Biochemist: The target is a bacterial DUF4160 domain-containing protein.

Target sequence: MPTISMFYGIIIRMFCAPQEHNPPHFHAYYGEYKAIIDINTCELTEGNLPSKQLKLVLAWAELRQEELLANWSLAMNSELPFKIDPLK

Starting minibinder sequence: SEEVKRNLTKAINEIIKNAKMQAVIENGYLALEKLPREENLEDMVILIKAVLEAKTPEEQARILNYILQ

Computed backbone of the complex, before any changes:
């Protein structure tokens, strides 16, 4: 389960096929909080994050949406996703 | 700090000045309105830096909206 980015105590992971399926999404972790973010909409779809961390994750997803979609394509072909620059 | 607020004001005004989408202008003015009452400026600095990095006006408007929530 590859970590593709990490910033401000938040860990971003993307799972690969066959465990994963559309729509494109990633997992965000902060302490005991877990969330699933839809890449196309940049919206929280499952779980939760504290308000601050959610805002940071959503802003990051907006900035890196193209890279996240490229990673999703790799993950759906059972290829290793690449690292994506953190929120600065 | 007052220095951080002045720098944020300058950054937001530049975003508004260069805006190519009405939503960016509107959300920029709302962020300026929110700024005097903001108690934790660290988050706002990070998010405004993200607005400045955004490549499209649609991204800018959405990130500004996260600031307003």
């Amino acid at each position: 389960m590859p970590t593709i980015s990490m910033f401000y105590g938040i860990i971003i992971r993307m799972f690969c096929a066959p465990q994963e399926h559309n729509p494109p999404h990633f997992h965000a972790y902060y302490g005991e909080y877990k969330a699933i973010i839809d890449i196309n909409t940049c919206e929280l779809t499952e779980g939760n994050l504290p308000s601050k961390q959610l805002k940071l994750v959503l802003a990051w997803a907006e900035l890196r949406q193209e890279e996240l979609l490229a990673n999703w394509s790799l993950a759906m072909n059972s290829e290793l996703p690449f690292k994506i620059d953190p929120l600065k | 700090s007052e220095e951080v607020k002045r720098n944020l004001t300058k950054a937001i005004n530049e975003i508004i000045k260069n805006a190519k989408m009405q939503a960016v202008i509107e959300n920029g003015y709302l962020a300026l309105e929110k700024l005097p009452r903001e108690e934790n400026l660290e988050d706002m600095v990070i998010l405004i830096k993200a607005v400045l990095e955004a490549k499209t006006p649609e991204e800018q408007a959405r990130i500004l909206n996260y600031i307003l929530q």

All structures and binding effects here come from computation rather than measurement.

What happens with Glu53→Arg, in the binder's third helix?

Structural biologist: By the model, this mutant is less likely to bind than the starting sequence, which remains the working design. Glu53 rests against the target's Leu63. Arginine gives up that contact and brings a positive charge near the target's Arg64, so repulsion is a plausible cause.

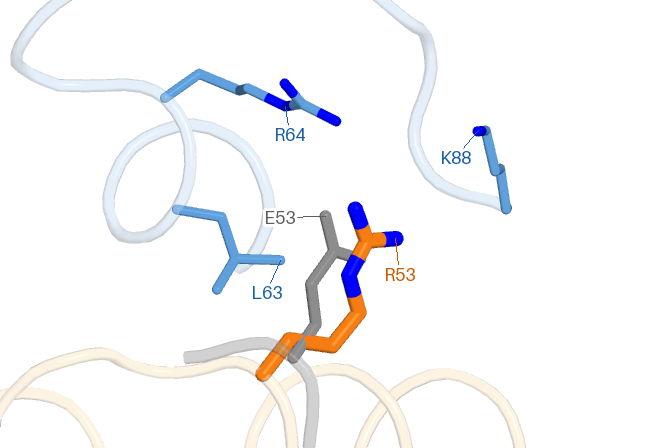
Glu53→Arg beside target Leu63, Arg64 and Lys88, with the old side chain in gray, the new one in orange and target residues in blue. These views use one predicted model apiece and draw its polar contacts as dashes; the text counts only contacts that most of the models share.

Biochemist: And Asp43→Leu, in the same helix?

Structural biologist: The model makes it far more likely to bind, and it becomes the working design. Asp43 lies against the target's Lys52 and forms a salt bridge with it. Leucine loses the bridge but keeps the packing and also reaches target Leu56, which binder Leu47 stops touching. Covering Leu56 and the hydrocarbon stem of the lysine is probably worth more here than the charge pair.

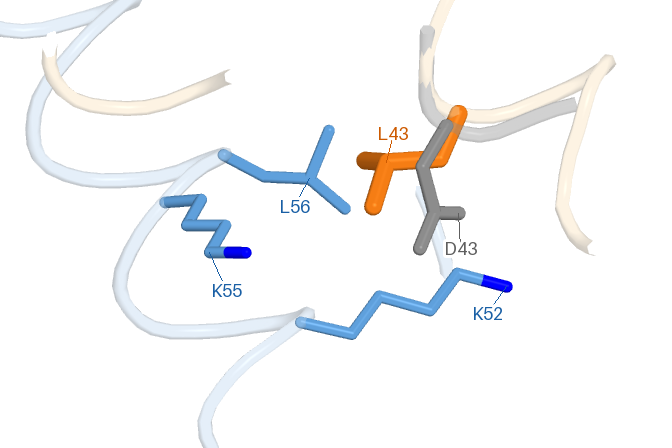
Asp43→Leu with target Lys52, Lys55 and Leu56.

Biochemist: How does Leu47→Ile fare, one turn further along?

Structural biologist: It is predicted to be far less likely to bind than the working design, so Leu47 stays. Leucine sits against the target's Lys55, whereas isoleucine only grazes Lys55, Leu56 and Ala59. The two side chains are the same size, but isoleucine branches nearer the backbone, which suggests that shape matters at this position.

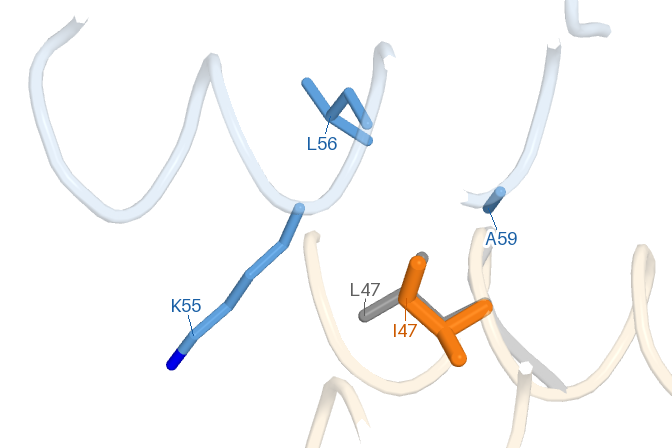
Leu47→Ile with target Lys55, Leu56 and Ala59.

Biochemist: What about Tyr66→Ile, in the binder's fourth helix?

Structural biologist: This mutant is more likely to bind, by the model, and the edit is carried forward. Tyrosine contacts the target's Lys55, Leu58, Ala59 and Glu62, with a hydrogen bond to Glu62. Isoleucine keeps all but the Glu62 interactions, while binder Ile63 loses touch with Ala59. A compact aliphatic group may suit this largely nonpolar patch better than a ring, though the contacts alone don't explain the gain.

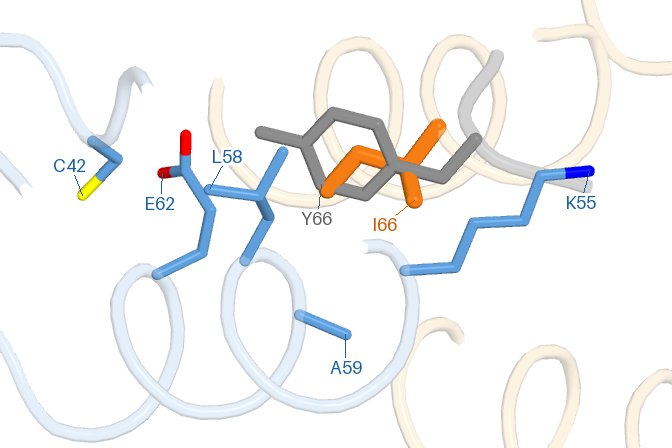
Tyr66→Ile with target Cys42, Lys55, Leu58, Ala59 and Glu62.

Biochemist: What does Ile63→Thr do in that helix?

Structural biologist: Binding becomes far less likely in the model, and the working design keeps Ile63. Isoleucine nestles against the target's Glu62 and Leu63, but threonine merely brushes Ala59 and Glu62. A salt bridge between binder Glu53 and target Arg64 also disappears. The smaller, more polar threonine presumably cannot cover the hydrophobic surface around Leu63.

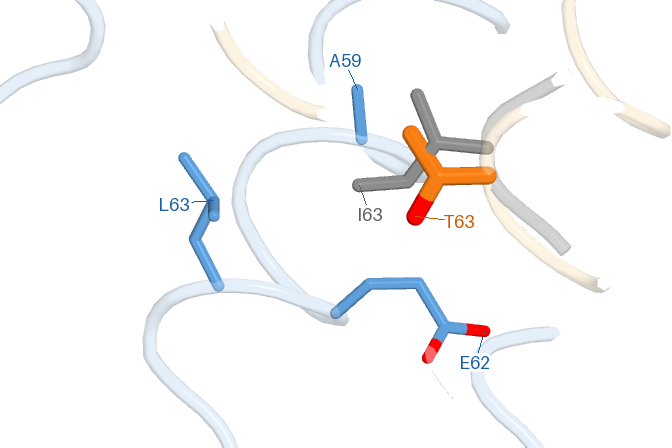
Ile63→Thr with target Ala59, Glu62 and Leu63.

Biochemist: And Asn40→Tyr, in a binder loop?

Structural biologist: That mutant is far less likely to bind, according to the model, and is set aside. Asn40 makes only glancing contact with the target's Lys52, and tyrosine finds no lasting partner. Elsewhere, binder Glu39 gains a salt bridge to target Lys52, and binder Leu47 meets target Leu56. Binder Ile66 gains a backbone hydrogen bond to target Lys55 but leaves Ala59. These scattered shifts offer no clear reason for so large a drop.

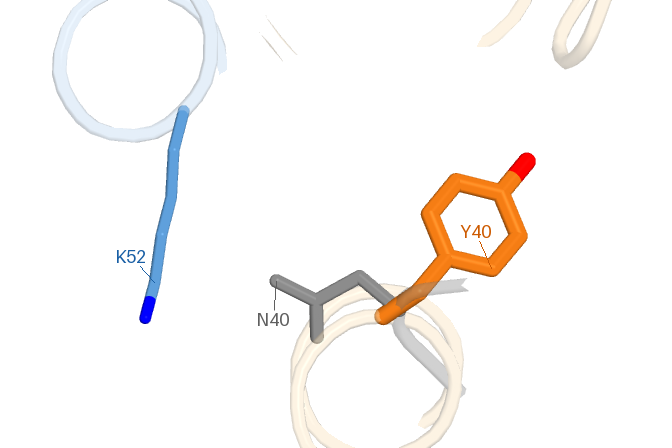
Asn40→Tyr with target Lys52.

Biochemist: The binder has its own Lys55, in a loop. What comes of Lys55→Ser?

Structural biologist: The predicted chance of binding is about the same, and the working design keeps its lysine. That side chain only skims the target's Leu63, and serine makes no stable contact, so the position seems to contribute little to the interface.

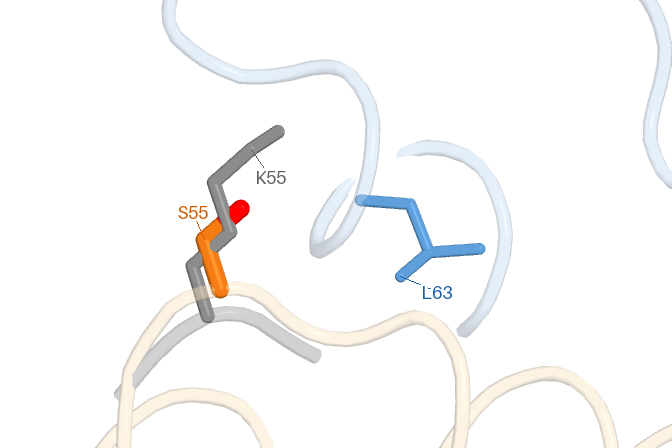
The binder's Lys55→Ser with target Leu63.

Biochemist: How about Ala50→Tyr, in the third helix?

Structural biologist: By the model, it is far less likely to bind, so Ala50 is retained. Alanine's methyl group touches the target's Leu63. Tyrosine keeps that contact, reaches target Leu87 and hydrogen-bonds to the backbone of Lys88. However, binder Ile46 loses Leu87 and binder Glu53 loses Leu63. The ring appears to make its own contacts by displacing its neighbours.

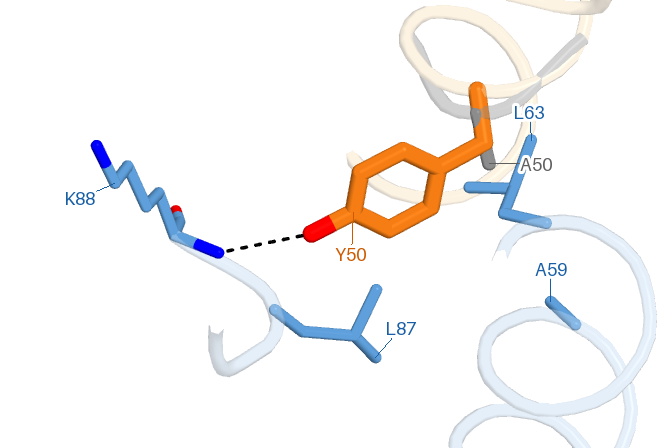
Ala50→Tyr with target Ala59, Leu63, Leu87 and Lys88.

Biochemist: What follows from Glu59→Lys, in the fourth helix?

Structural biologist: The mutant is more likely to bind in the model and takes over as the working design. Glu59 hardly meets the target's Glu62, which carries the same charge. Lysine forms a salt bridge with Glu62 and hydrogen bonds to its backbone and to target Gln65. Binder Ile63 also regains target Ala59. Reversing the charge probably turns an unfavourable pairing into an attraction along this acidic stretch.

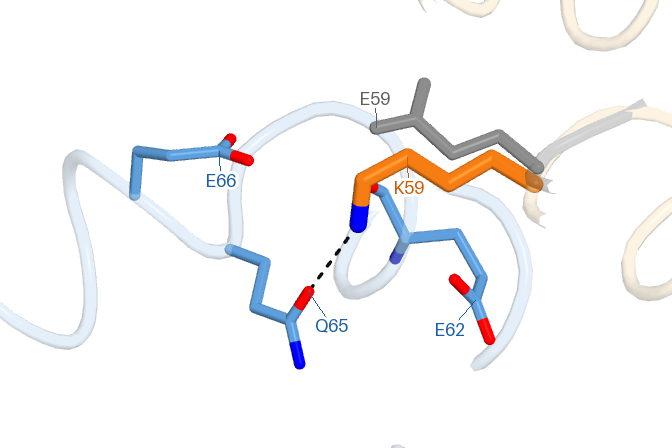
Glu59→Lys with target Glu62, Gln65 and Glu66.

Biochemist: Back in the third helix, what about Leu47→Tyr?

Structural biologist: The model finds it far less likely to bind, and the edit is dropped. Leucine contacts the target's Lys55. Tyrosine adds target Leu56, but binder Ile46 loses its hold on that same residue. The larger ring may disturb the neighbouring packing, and its hydroxyl may be awkward to accommodate there.

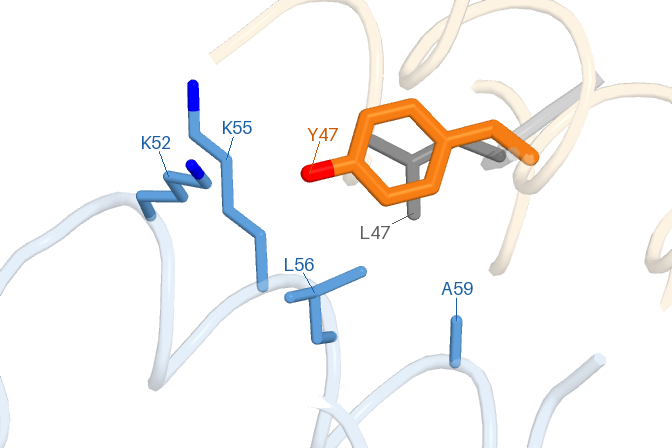
Leu47→Tyr with target Lys52, Lys55, Leu56 and Ala59.

Biochemist: And Glu53→Asp?

Structural biologist: This one is about as likely to bind as the working design, by the model, so Glu53 remains. The shorter aspartate keeps the negative charge but scarcely reaches the target's Leu63, where glutamate rests. Taken with the arginine mutant, this suggests that charge matters more here than that packing.

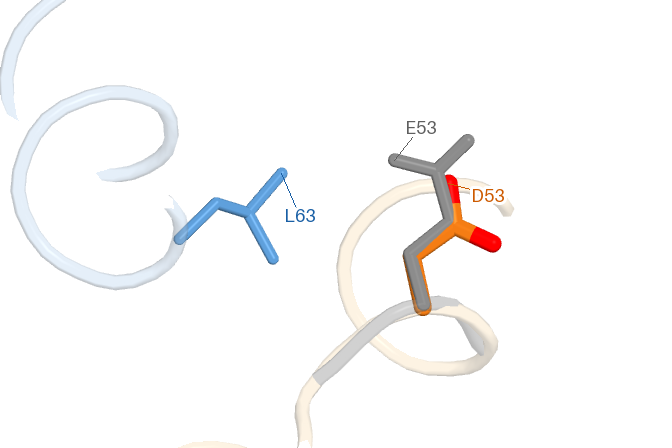
Glu53→Asp with target Leu63.

Biochemist: What is the effect of Ala50→Leu?

Structural biologist: Binding is predicted to be less likely, and alanine stays. Leucine trades alanine's contact with target Leu63 for target Ala59 and Leu87. Meanwhile, binder Ile46 comes away from Leu87 and binder Ile63 from Leu63. As with tyrosine, extra bulk seems to interfere with the surrounding side chains, even when it is purely hydrophobic.

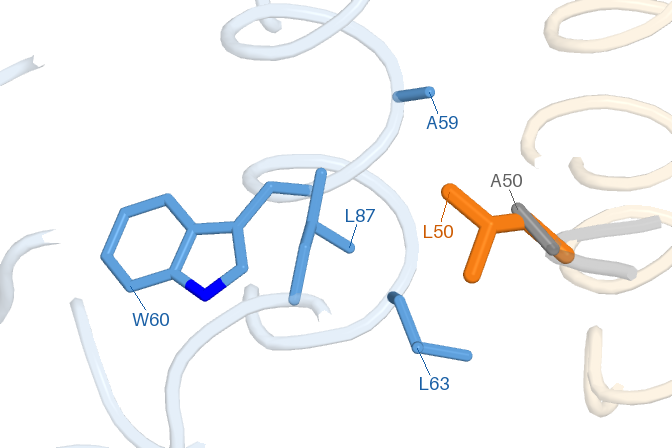
Ala50→Leu with target Ala59, Trp60, Leu63 and Leu87.

Biochemist: How does Asn7→Arg fare, in the binder's first helix?

Structural biologist: The modelled likelihood of binding is essentially unchanged, and the edit is not kept. Neither asparagine nor arginine makes a persistent contact with the target, so the added charge presumably has little to act on.

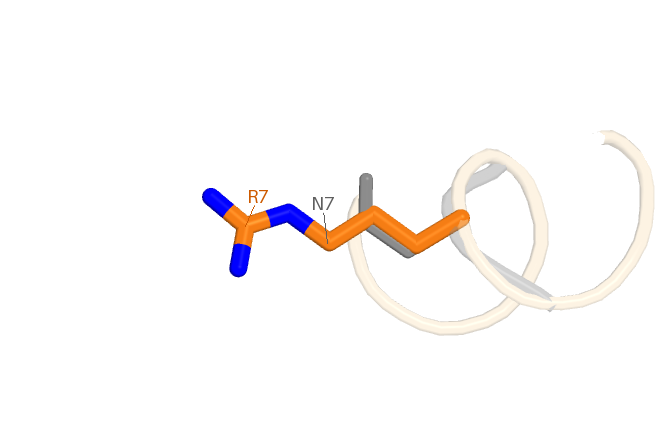
Asn7→Arg, with no target residue near enough to be drawn.

Biochemist: And Arg62→Asn, in the fourth helix?

Structural biologist: The model rates it about equally likely to bind, so the working design keeps Arg62. Arginine lies along the target's Glu62 and forms a salt bridge with it. Asparagine preserves the packing and offers a hydrogen bond instead. That may be enough, particularly with binder Lys59 available to pair with the same glutamate.

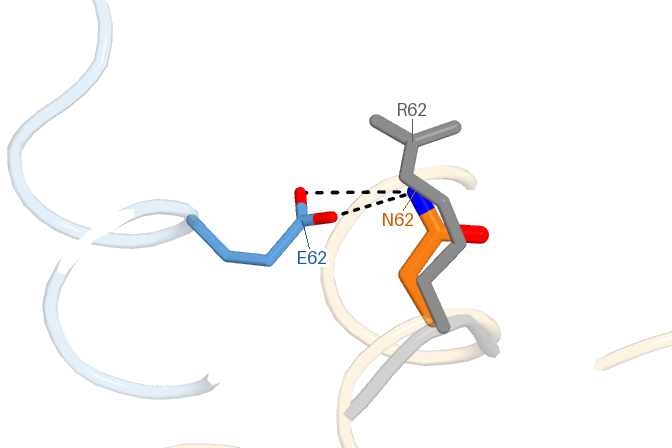
Arg62→Asn with target Glu62.

Biochemist: What happens with Ile46→Tyr, in the third helix?

Structural biologist: That mutant is less likely to bind, by the model, and Ile46 is kept. Isoleucine fits against a hydrophobic cluster formed by the target's Tyr8, Leu56 and Leu87. Tyrosine holds on to Tyr8 and Leu56 but misses Leu87. Binder Glu42 gains a salt bridge to target Lys52, and binder Leu43 reaches target Lys55, but these apparently do not make up for a poorer fit in the cluster.

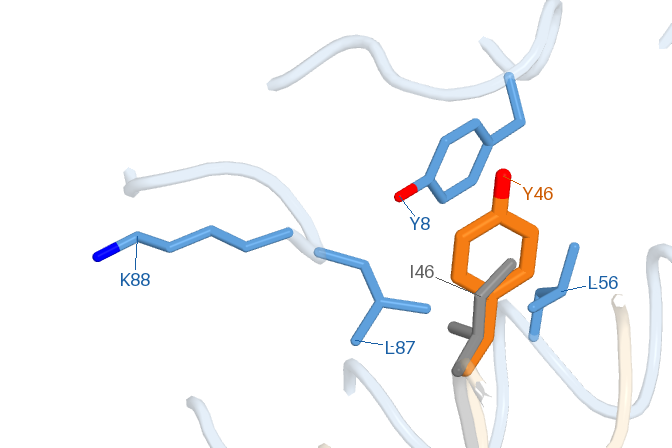
Ile46→Tyr with target Tyr8, Leu56, Leu87 and Lys88.

Biochemist: What about Leu47→Phe?

Structural biologist: In the model it is less likely to bind, leaving the working design as it is. Phenylalanine touches the target's Leu56 and Ala59 as well as leucine's partner, Lys55, but binder Ile46 again loses Leu56. Both aromatic rings may crowd that neighbour, while isoleucine at position 47 makes too little contact. Leucine seems to have the best-matched shape of those tried.

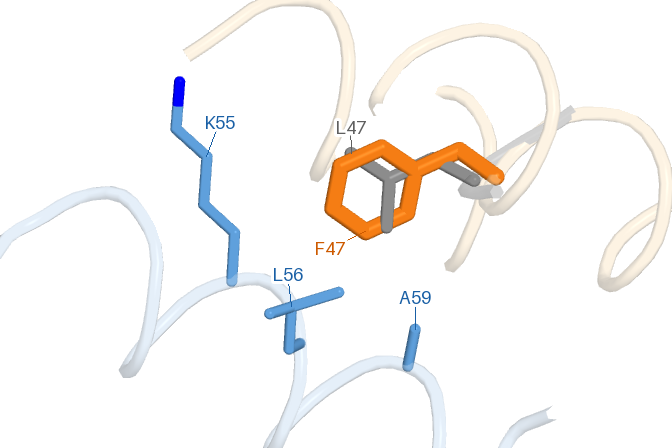
Leu47→Phe with target Lys55, Leu56 and Ala59.

Biochemist: Which design comes out best overall?

Structural biologist: The one combining Asp43→Leu, Glu59→Lys and Tyr66→Ile. By the model, it is far more likely to bind than the starting sequence, and its interface is predicted with confidence.

Final sequence: SEEVKRNLTKAINEIIKNAKMQAVIENGYLALEKLPREENLELMVILIKAVLEAKTPEKQARILNIILQ

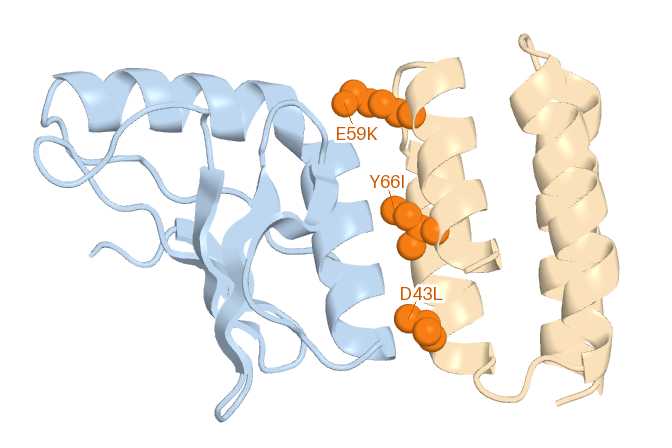
The whole final complex, with the target in pale blue, the binder in pale orange and the side chains that differ from the start as orange spheres.

Biochemist: So what does this target want from a binder?

Structural biologist: The predictions favor aliphatic side chains on the binder's third and fourth helices. In the third, Leu43 covers target Lys52 and Leu56, Ile46 meets target Tyr8, Leu56 and Leu87, and Leu47 lies on target Lys55. Position 50 does best as a small alanine against target Leu63. In the fourth, Ile63 and Ile66 cover the target's helical surface from Lys55 to Leu63.

Around that core, they favor lysine at binder position 59, facing target Glu62 and Gln65. Binder position 62 accepts arginine or asparagine, both hydrogen-bond donors, and position 53 accepts either acidic residue.

They argue against aromatic rings at binder positions 46, 47 and 50, leucine at 50, isoleucine at 47, threonine at 63 and arginine at 53, near target Arg64. Tyrosine at loop position 40 is also disfavored, for unclear reasons. Above all, they caution against bulky side chains that gain contacts at the expense of their neighbours' packing.